Design review: a three-helix minibinder against an SH3 domain-containing protein from Streptomyces

The target is an SH3 domain-containing protein from Streptomyces; the sequence used may be one domain of it.

Target sequence: MRMFRKIAVAGTAAAVSTVLFAGTALAAPSYAEGLVVSSSGVKVRANATTTSRVVGSLGPWEKVRLSCQVQAKWVEGNNIWYRLHGQPGWVSARYVHNYTVVEWC

Starting binder, 77 residues: SLEEFIRLLDRLLEMVKRGASLDRIERFFRFMERRLREFKRAVRSGDVEEREIASRFEAILEHFREWIREQRRKQAQ

Co-folded model of the target and the binder:
């Protein structure tokens, strides 16, 4: 429920909230969410390749924001790469798993 | 709901960051597994997007299960 009821009225309207769960068209966030699942972390690369310059790193179990995905250099059976949101660079989907929808670049 | 799983994941990750015992982490992890199984059964005839995201969470939990097993092996050595 996105009505301003809780600003103007202190009352609880749980039943009204459930009625509206299907009817609101909301803009998706400009980023998706992912998680570093590699116990060794992941390198952040300048491009979606394993030979481009390393521009950073992320540790194990670190949450990351993802802008979009591409098919690019294969890494151990996975050719998906994510562009990071809010910072430069790319990470291989071999080591980072999305858990919200990631759009194609 | 998928929002519930995002919040559960955040709590699990915070437990790891703060150094909670493996017993507590594993108990919470198994609770998450049960909730995910229930959610998957509820959405099997539903939205394709919801099924795909549930599958992504399942993959994350599988990686986490292996991490727990590795931590247990290290304790046993």
């Amino acid at each position: 429920m996105r009505m301003f009821r809780k600003i103007a009225v202190a009352g609880t309207a749980a039943a009204v909230s459930t009625v509206l769960f299907a009817g609101t068209a909301l803009a998706a966030p400009s980023y998706a969410e992912g998680l570093v699942v590699s116990s060794s972390g992941v390198k952040v690369r300048a491009n979606a390749t394993t030979t481009s310059r390393v521009v950073g790193s992320l540790g194990p179990w670190e949450k990351v924001r993802l802008s979009c995905q591409v098919q690019a250099k294969w890494v151990e059976g996975n050719n998906i790469w994510y562009r990071l949101h809010g910072q430069p660079g790319w990470v291989s989907a071999r080591y980072v798993h999305n858990y919200t929808v990631v759009e194609w670049c | 709901s998928l929002e519930e799983f995002i919040r559960l994941l955040d709590r699990l990750l915070e437990m790891v960051k703060r150094g909670a015992s493996l017993d507590r982490i594993e108990r919470f992890f198994r609770f998450m597994e049960r909730r995910l199984r229930e959610f998957k059964r509820a959405v099997r005839s539903g939205d394709v997007e919801e099924r795909e995201i549930a599958s992504r969470f399942e993959a994350i939990l599988e990686h986490f299960r292996e991490w727990i097993r590795e931590q247990r092996r290290k304790q046993a050595q």

Every structure and every effect on binding described here is computed by modelling; none of it has been measured.

The first mutant is Ile6Glu/Arg44Pro. In terms of binding the target, this pair of edits presumably makes the binder better than the starting design, so both are carried forward. Position 6 is on the binder's helix 1, where Ile6 lies against the target's Tyr99, and Glu6 still touches that ring. Position 44 is in the loop before helix 3 and has no lasting contact with the target as Arg or as Pro. Elsewhere, the binder's His63 loses its contact with the target's His97. These contacts do not explain the gain, and the two edits were never separated, so neither can be credited.

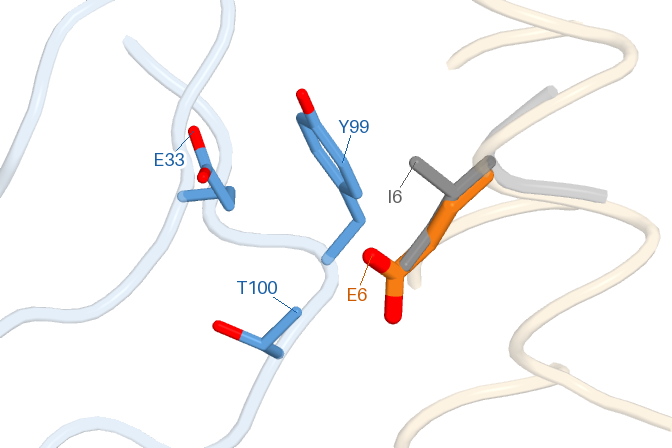
Close-up of Ile6Glu, with the old side chain in gray, the new one in orange and the target's Glu33, Tyr99 and Thr100 in blue. Each close-up shows one of several predicted models, with close polar atoms joined by dashes; the discussion ignores those that don't recur across predictions.

The next mutant, Ile53Leu/Phe64Tyr, is built on that new lead. For this variant, the predicted binding affinity declines sharply, and the current lead stays as it was. Both positions are on helix 3. In the lead, Ile53 reaches the target's Tyr99, Thr100 and Val101, while Phe64 lies against the target's Trp61. The model does not settle on a reliable placement for the mutant, so its contacts cannot be read. Leu has the same number of atoms as Ile but branches differently, and Tyr adds a polar hydroxyl to Phe's ring. Either change may disturb the fit, and this mutant cannot say which matters more.

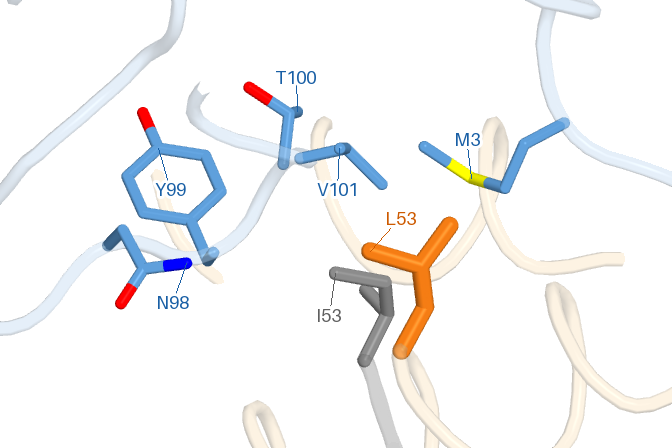
Close-up of Ile53Leu, with the target's Met3, Asn98, Tyr99, Thr100 and Val101 drawn.

Mutant Glu6Met/Leu13Glu puts two edits on helix 1. Its affinity flag reads far down, as a prediction, and neither edit is kept. In the lead, Glu6 touches the target's Tyr99, and Leu13 sits among the target's Leu35, Trp61 and Lys63. No trustworthy pose comes back for the mutant. A likely contributor is the charge placed at position 13, which would swap a greasy contact with Leu35 and Trp61 for a side chain that prefers water. Because Met6 came along with it, the blame cannot be fixed on Glu13 alone.

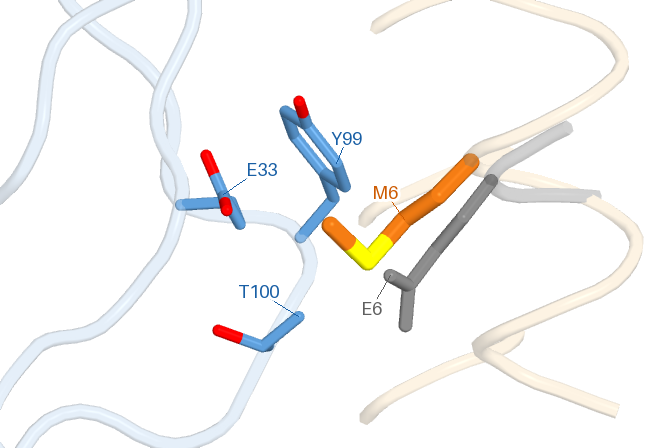
Close-up of Glu6Met, the variant laid onto the earlier design's pose, with the target's Glu33, Tyr99 and Thr100 drawn.

Leu13Val changes position 13 alone and keeps it hydrophobic. What this edit produces, where the target is concerned, is weaker predicted binding, so Leu13 stays. Val13 still touches the target's Leu35 but no longer reaches Trp61 or Lys63. The binder's Asp10 comes to rest against Lys63, which does not make up for the loss. The probable reason is size: Val is shorter than Leu and covers less of the target here.

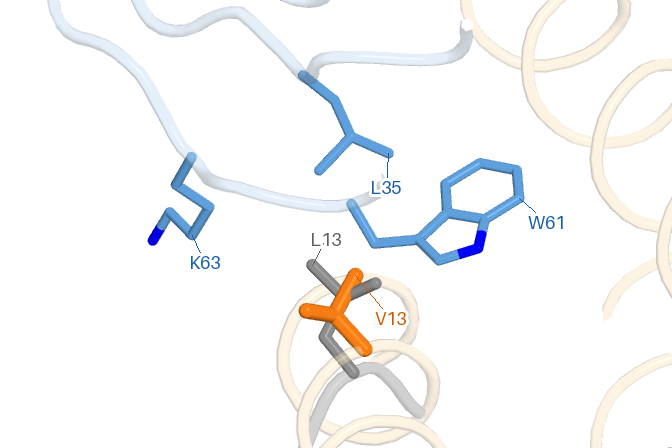
Close-up of Leu13Val, with the target's Leu35, Trp61 and Lys63 drawn.

Phe64Val is also a single edit, on helix 3. It is binding to the target that is assessed here, and the variant is predicted to bind less strongly than the current lead, which is retained. Phe64 lies against the target's Trp61, and Val64 still does. The contact survives in name, but Val is smaller and has no aromatic ring, so it probably offers the broad face of Trp61 much less surface.

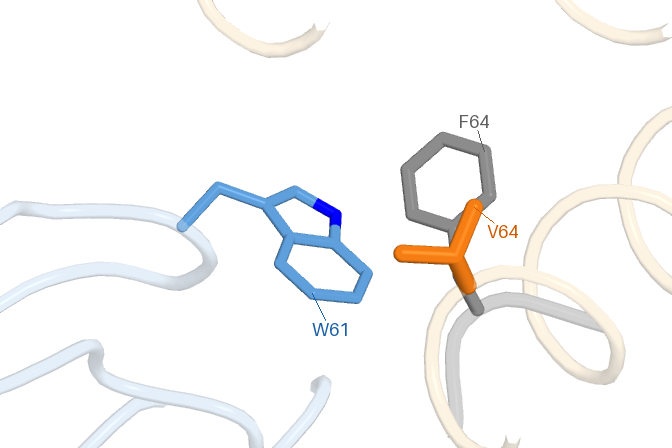
Close-up of Phe64Val, with the target's Trp61 drawn.

Phe57Asp places a charge in the middle of helix 3. In terms of binding the target, this edit presumably makes the binder far inferior to the current lead, and it is dropped. Phe57 lies against the target's Tyr99, whereas Asp57 has no lasting contact at all. The binder also shifts on the target. Glu6 and Ile53 lose Tyr99, and Glu49 loses Val101, while Trp67 and Glu70 pick up the target's Ser39, Glu70 through a hydrogen bond. A small, charged side chain is likely a poor replacement for an aromatic one beside Tyr99, and the new contacts at Ser39 do not compensate.

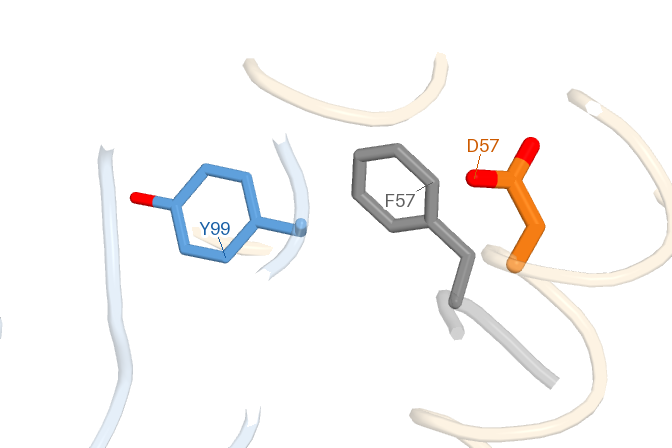
Close-up of Phe57Asp, with the target's Tyr99 drawn.

Mutant Leu13Gln/His63Gln makes one edit on each of helices 1 and 3. Its predicted binding affinity declines sharply, and the lead is unchanged. Leu13 fills the space by the target's Leu35, Trp61 and Lys63, and His63 touches the target's Val37. The mutant's pose is too uncertain to interpret. Gln is about as long as Leu but ends in a polar amide, which probably suits the greasy surroundings of position 13 badly. The share due to Gln63 remains unknown.

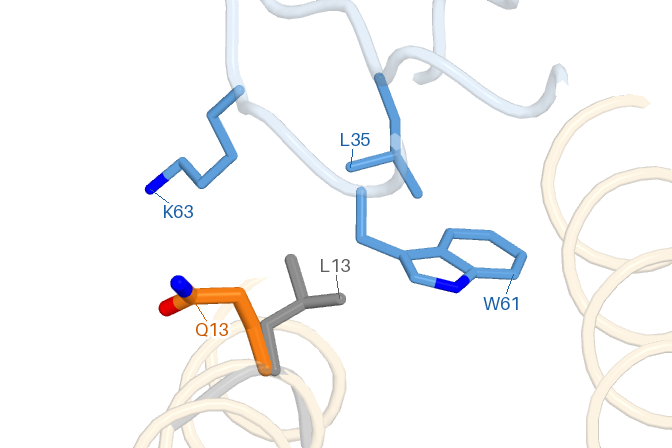
Close-up of Leu13Gln, the variant laid onto the earlier design's pose, with the target's Leu35, Trp61 and Lys63 drawn.

Arg56Met/Ala59Ile makes helix 3 more hydrophobic at two positions. The affinity flag for this mutant is down, again as a prediction, and both edits are set aside. In the lead, Arg56 hydrogen-bonds to the target's Asn98, including its backbone, and Ala59 makes only slight contact with the target's His97. Met56 touches Asn98 and Tyr99, and Ile59 gains a fuller contact with His97. However, the pose shifts, Glu49 loses Val101, and Ile53 loses Tyr99 and Thr100. Met cannot replace Arg's hydrogen bonds, which may be part of the cost, though the two edits were made together.

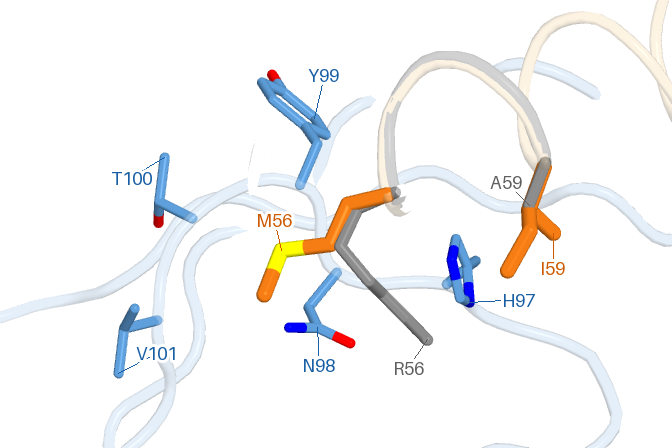
Close-up of Arg56Met and Ala59Ile, the old binder laid onto the new pose, with the target's His97, Asn98, Tyr99, Thr100 and Val101 drawn.

Ile53Val trims a single carbon from helix 3. What it produces, where the target is concerned, is much weaker predicted binding, so Ile53 stays. Ile53 spans the target's Tyr99, Thr100 and Val101, while Val53 keeps only a marginal touch on Tyr99. The shorter side chain presumably cannot fill the same space, and the size of the drop suggests that this spot has little slack.

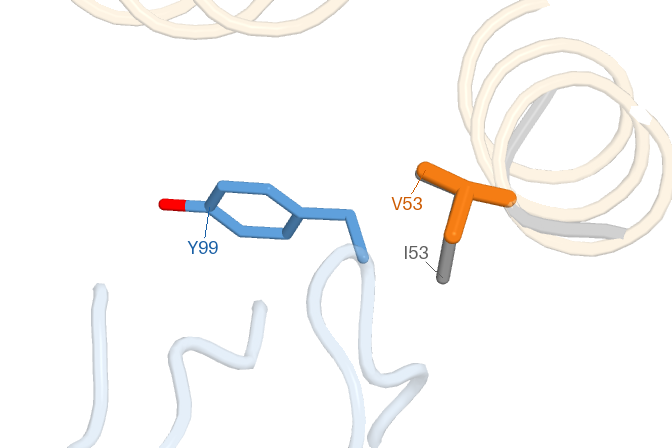
Close-up of Ile53Val, the old binder laid onto the new pose, with the target's Tyr99 drawn.

The mutant Asp10Tyr/Ile60Pro comes next. It is assessed on binding to the target, and it is predicted to bind far less strongly than the current lead, which stands. Asp10, on helix 1, forms a salt bridge with the target's Lys63. Ile60, on helix 3, lies against the target's Leu35, His97 and Tyr99. The model gives no dependable placement for the mutant. Pro inside a helix tends to kink or break it, which is a plausible cause, but Tyr10 also gives up the salt bridge, and the two effects are not separated.

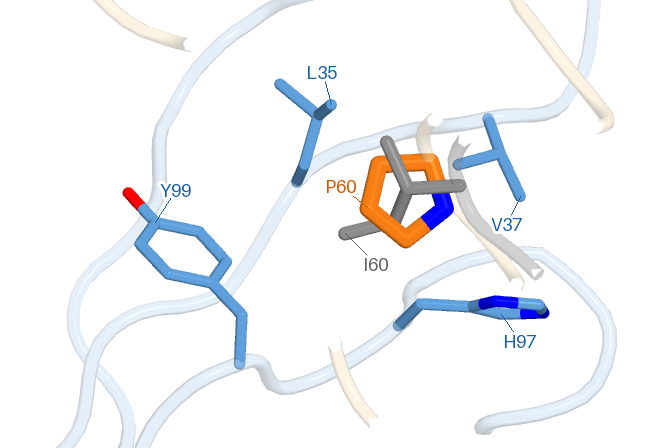
Close-up of Ile60Pro, the variant laid onto the earlier design's pose, with the target's Leu35, Val37, His97 and Tyr99 drawn.

Leu13Asn tests a polar side chain at position 13 with no companion edit. In terms of binding the target, it presumably makes the binder far inferior to the current lead, and Leu13 is kept. The Leu side chain's contacts with the target's Leu35, Trp61 and Lys63 have no readable counterpart, since the mutant's pose is unreliable. Asn is both shorter than Leu and polar, and the drop is larger than with the short but greasy Val13, so polarity itself is probably costly here.

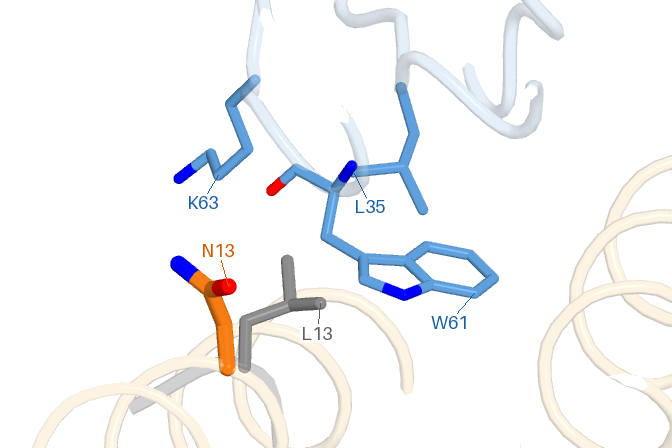
Close-up of Leu13Asn, the variant laid onto the earlier design's pose, with the target's Leu35, Trp61 and Lys63 drawn.

Glu49Arg/Arg56His edits two positions on helix 3. For this mutant, the predicted binding affinity declines, and neither edit is carried forward. Arg49 still touches the target's Val101, as Glu49 did. His56 keeps a hydrogen bond to the target's Asn98 but loses the one to that residue's backbone, and the pose shifts. His is shorter than Arg and has fewer groups to bond with, which may account for some of the loss. The reversed charge at position 49 could also contribute.

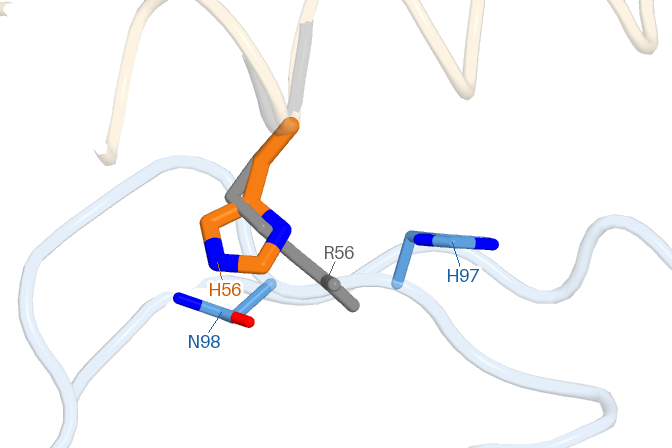
Close-up of Arg56His, the old binder laid onto the new pose, with the target's His97 and Asn98 drawn.

Val16Arg lengthens a side chain on helix 1. The affinity flag is up, as a prediction, and Arg16 joins Glu6 and Pro44 in the new current lead. Val16 has no lasting contact with the target, while Arg16 lies against the target's Trp61. Arg is long enough to extend the interface, and its positive charge can pair favorably with an aromatic ring, which probably explains the gain. This was a single edit, so the credit belongs to it.

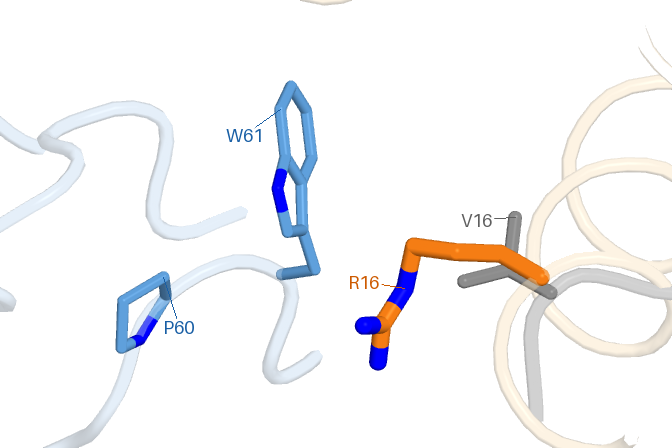
Close-up of Val16Arg, the old binder laid onto the new pose, with the target's Pro60 and Trp61 drawn.

Leu9Tyr enlarges a side chain on helix 1. What it produces, where the target is concerned, is much weaker predicted binding, and Leu9 stays. Leu9 sits against the target's Leu35 and Tyr99. No reliable pose emerges for Tyr9, so its contacts are unknown. Tyr is considerably bulkier than Leu, and there may be no room for it between the helix and the target.

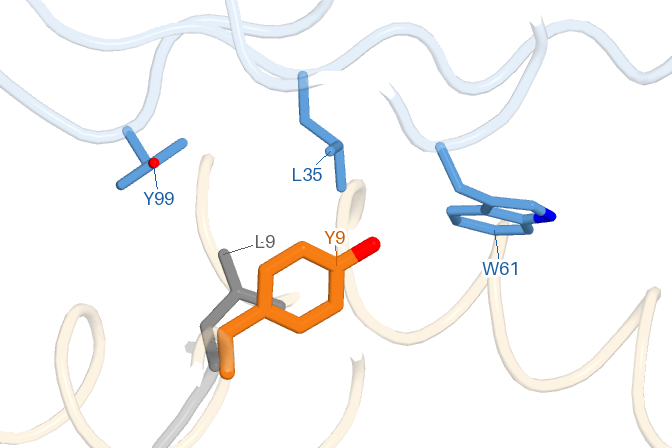
Close-up of Leu9Tyr, the variant laid onto the earlier design's pose, with the target's Leu35, Trp61 and Tyr99 drawn.

Leu13Lys/Glu50Tyr combines an edit on helix 1 with one on helix 3. Assessed on binding to the target, the mutant is predicted to bind far less strongly than the current lead, which is unchanged. Leu13 has its usual neighbors, the target's Leu35, Trp61 and Lys63, while Glu50 makes no lasting contact. The mutant's pose cannot be trusted. A charged Lys13 in place of a greasy Leu is the likelier problem, but Tyr50 was not tested separately.

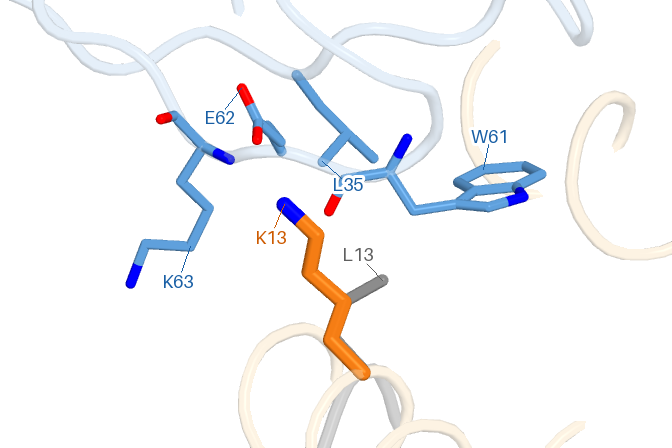
Close-up of Leu13Lys, the variant laid onto the earlier design's pose, with the target's Leu35, Trp61, Glu62 and Lys63 drawn.

Ile53Val/Phe64Leu shortens one helix 3 side chain and removes the aromatic ring from another. In terms of binding the target, the pair presumably makes the binder far inferior to the current lead, and both edits are rejected. Val53 loses lasting contact with the target's Tyr99, Thr100 and Val101. Leu64 still touches Trp61, but the binder's Leu13 no longer does. Arg56 gains Tyr99, which is not enough to offset the rest. Val is probably too small for position 53, though the contribution of Leu64 is not isolated.

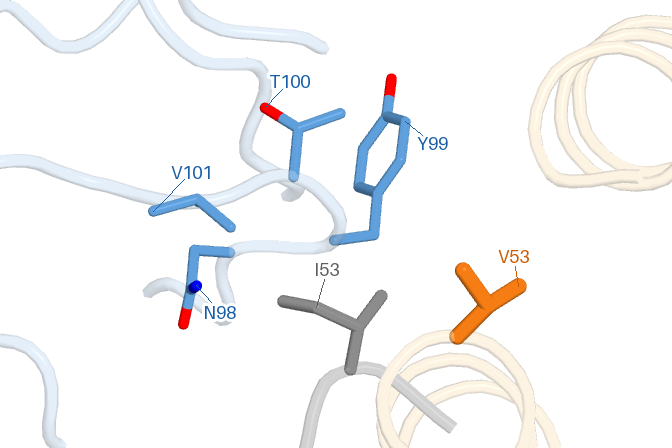
Close-up of Ile53Val, with the target's Asn98, Tyr99, Thr100 and Val101 drawn.

Val48His/Glu49Asp edits neighboring positions near the start of helix 3. For this mutant, the predicted binding affinity holds steady, and the current lead is kept. Position 48 has no lasting contact with the target as Val or as His. Asp49 touches the target's Val101 just as Glu49 did, and it keeps the negative charge, which fits the lack of change.

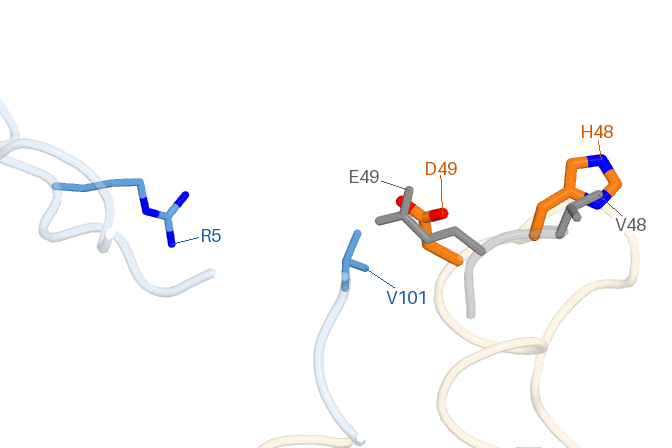
Close-up of Val48His and Glu49Asp, with the target's Arg5 and Val101 drawn.

The best design overall is therefore the starting binder with Ile6Glu, Arg44Pro and Val16Arg, and it is predicted to bind far better than the start.

Final binder: SLEEFERLLDRLLEMRKRGASLDRIERFFRFMERRLREFKRAVPSGDVEEREIASRFEAILEHFREWIREQRRKQAQ

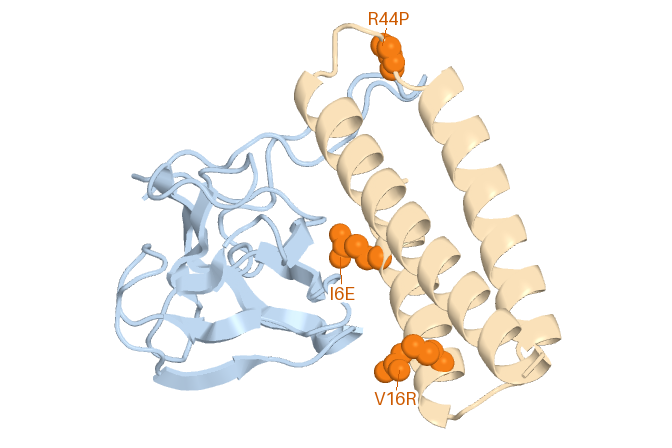
The whole final complex, with the target in pale blue, the binder in pale orange and the side chains that differ from the start shown as orange spheres.

What this target wants, as far as the predictions go, is a hydrophobic face shared by helices 1 and 3, with polar groups only where they have a partner. Position 13 asks for Leu: Val is too small, Asn alone is far worse, and Glu, Gln and Lys all fail in company with other edits. Position 53 asks for Ile, since Val costs a great deal even alone, and Leu did no better within a pair. Position 9 favors Leu over the bulkier Tyr. At position 57 the predictions favor Phe over Asp beside the target's Tyr99, and at position 64 they favor Phe over Val against Trp61. Tyr and Leu at position 64 also appear in losing pairs, which proves little about them.

Among the polar positions, Arg16 is the clearest gain, reaching Trp61 from a site that was previously idle. Arg56 seems worth keeping for its hydrogen bonds around Asn98, and Asp10 for its salt bridge with Lys63, though the edits at both were tested only in pairs. Glu6 and Pro44 are kept on the strength of their joint result. Position 49 tolerates Asp, at least alongside His48. The predictions advise against polar or shortened side chains at position 13, trimming Ile53, and a charge at position 57. Proline within helix 3 is also best avoided, on general grounds more than on the evidence of one paired edit.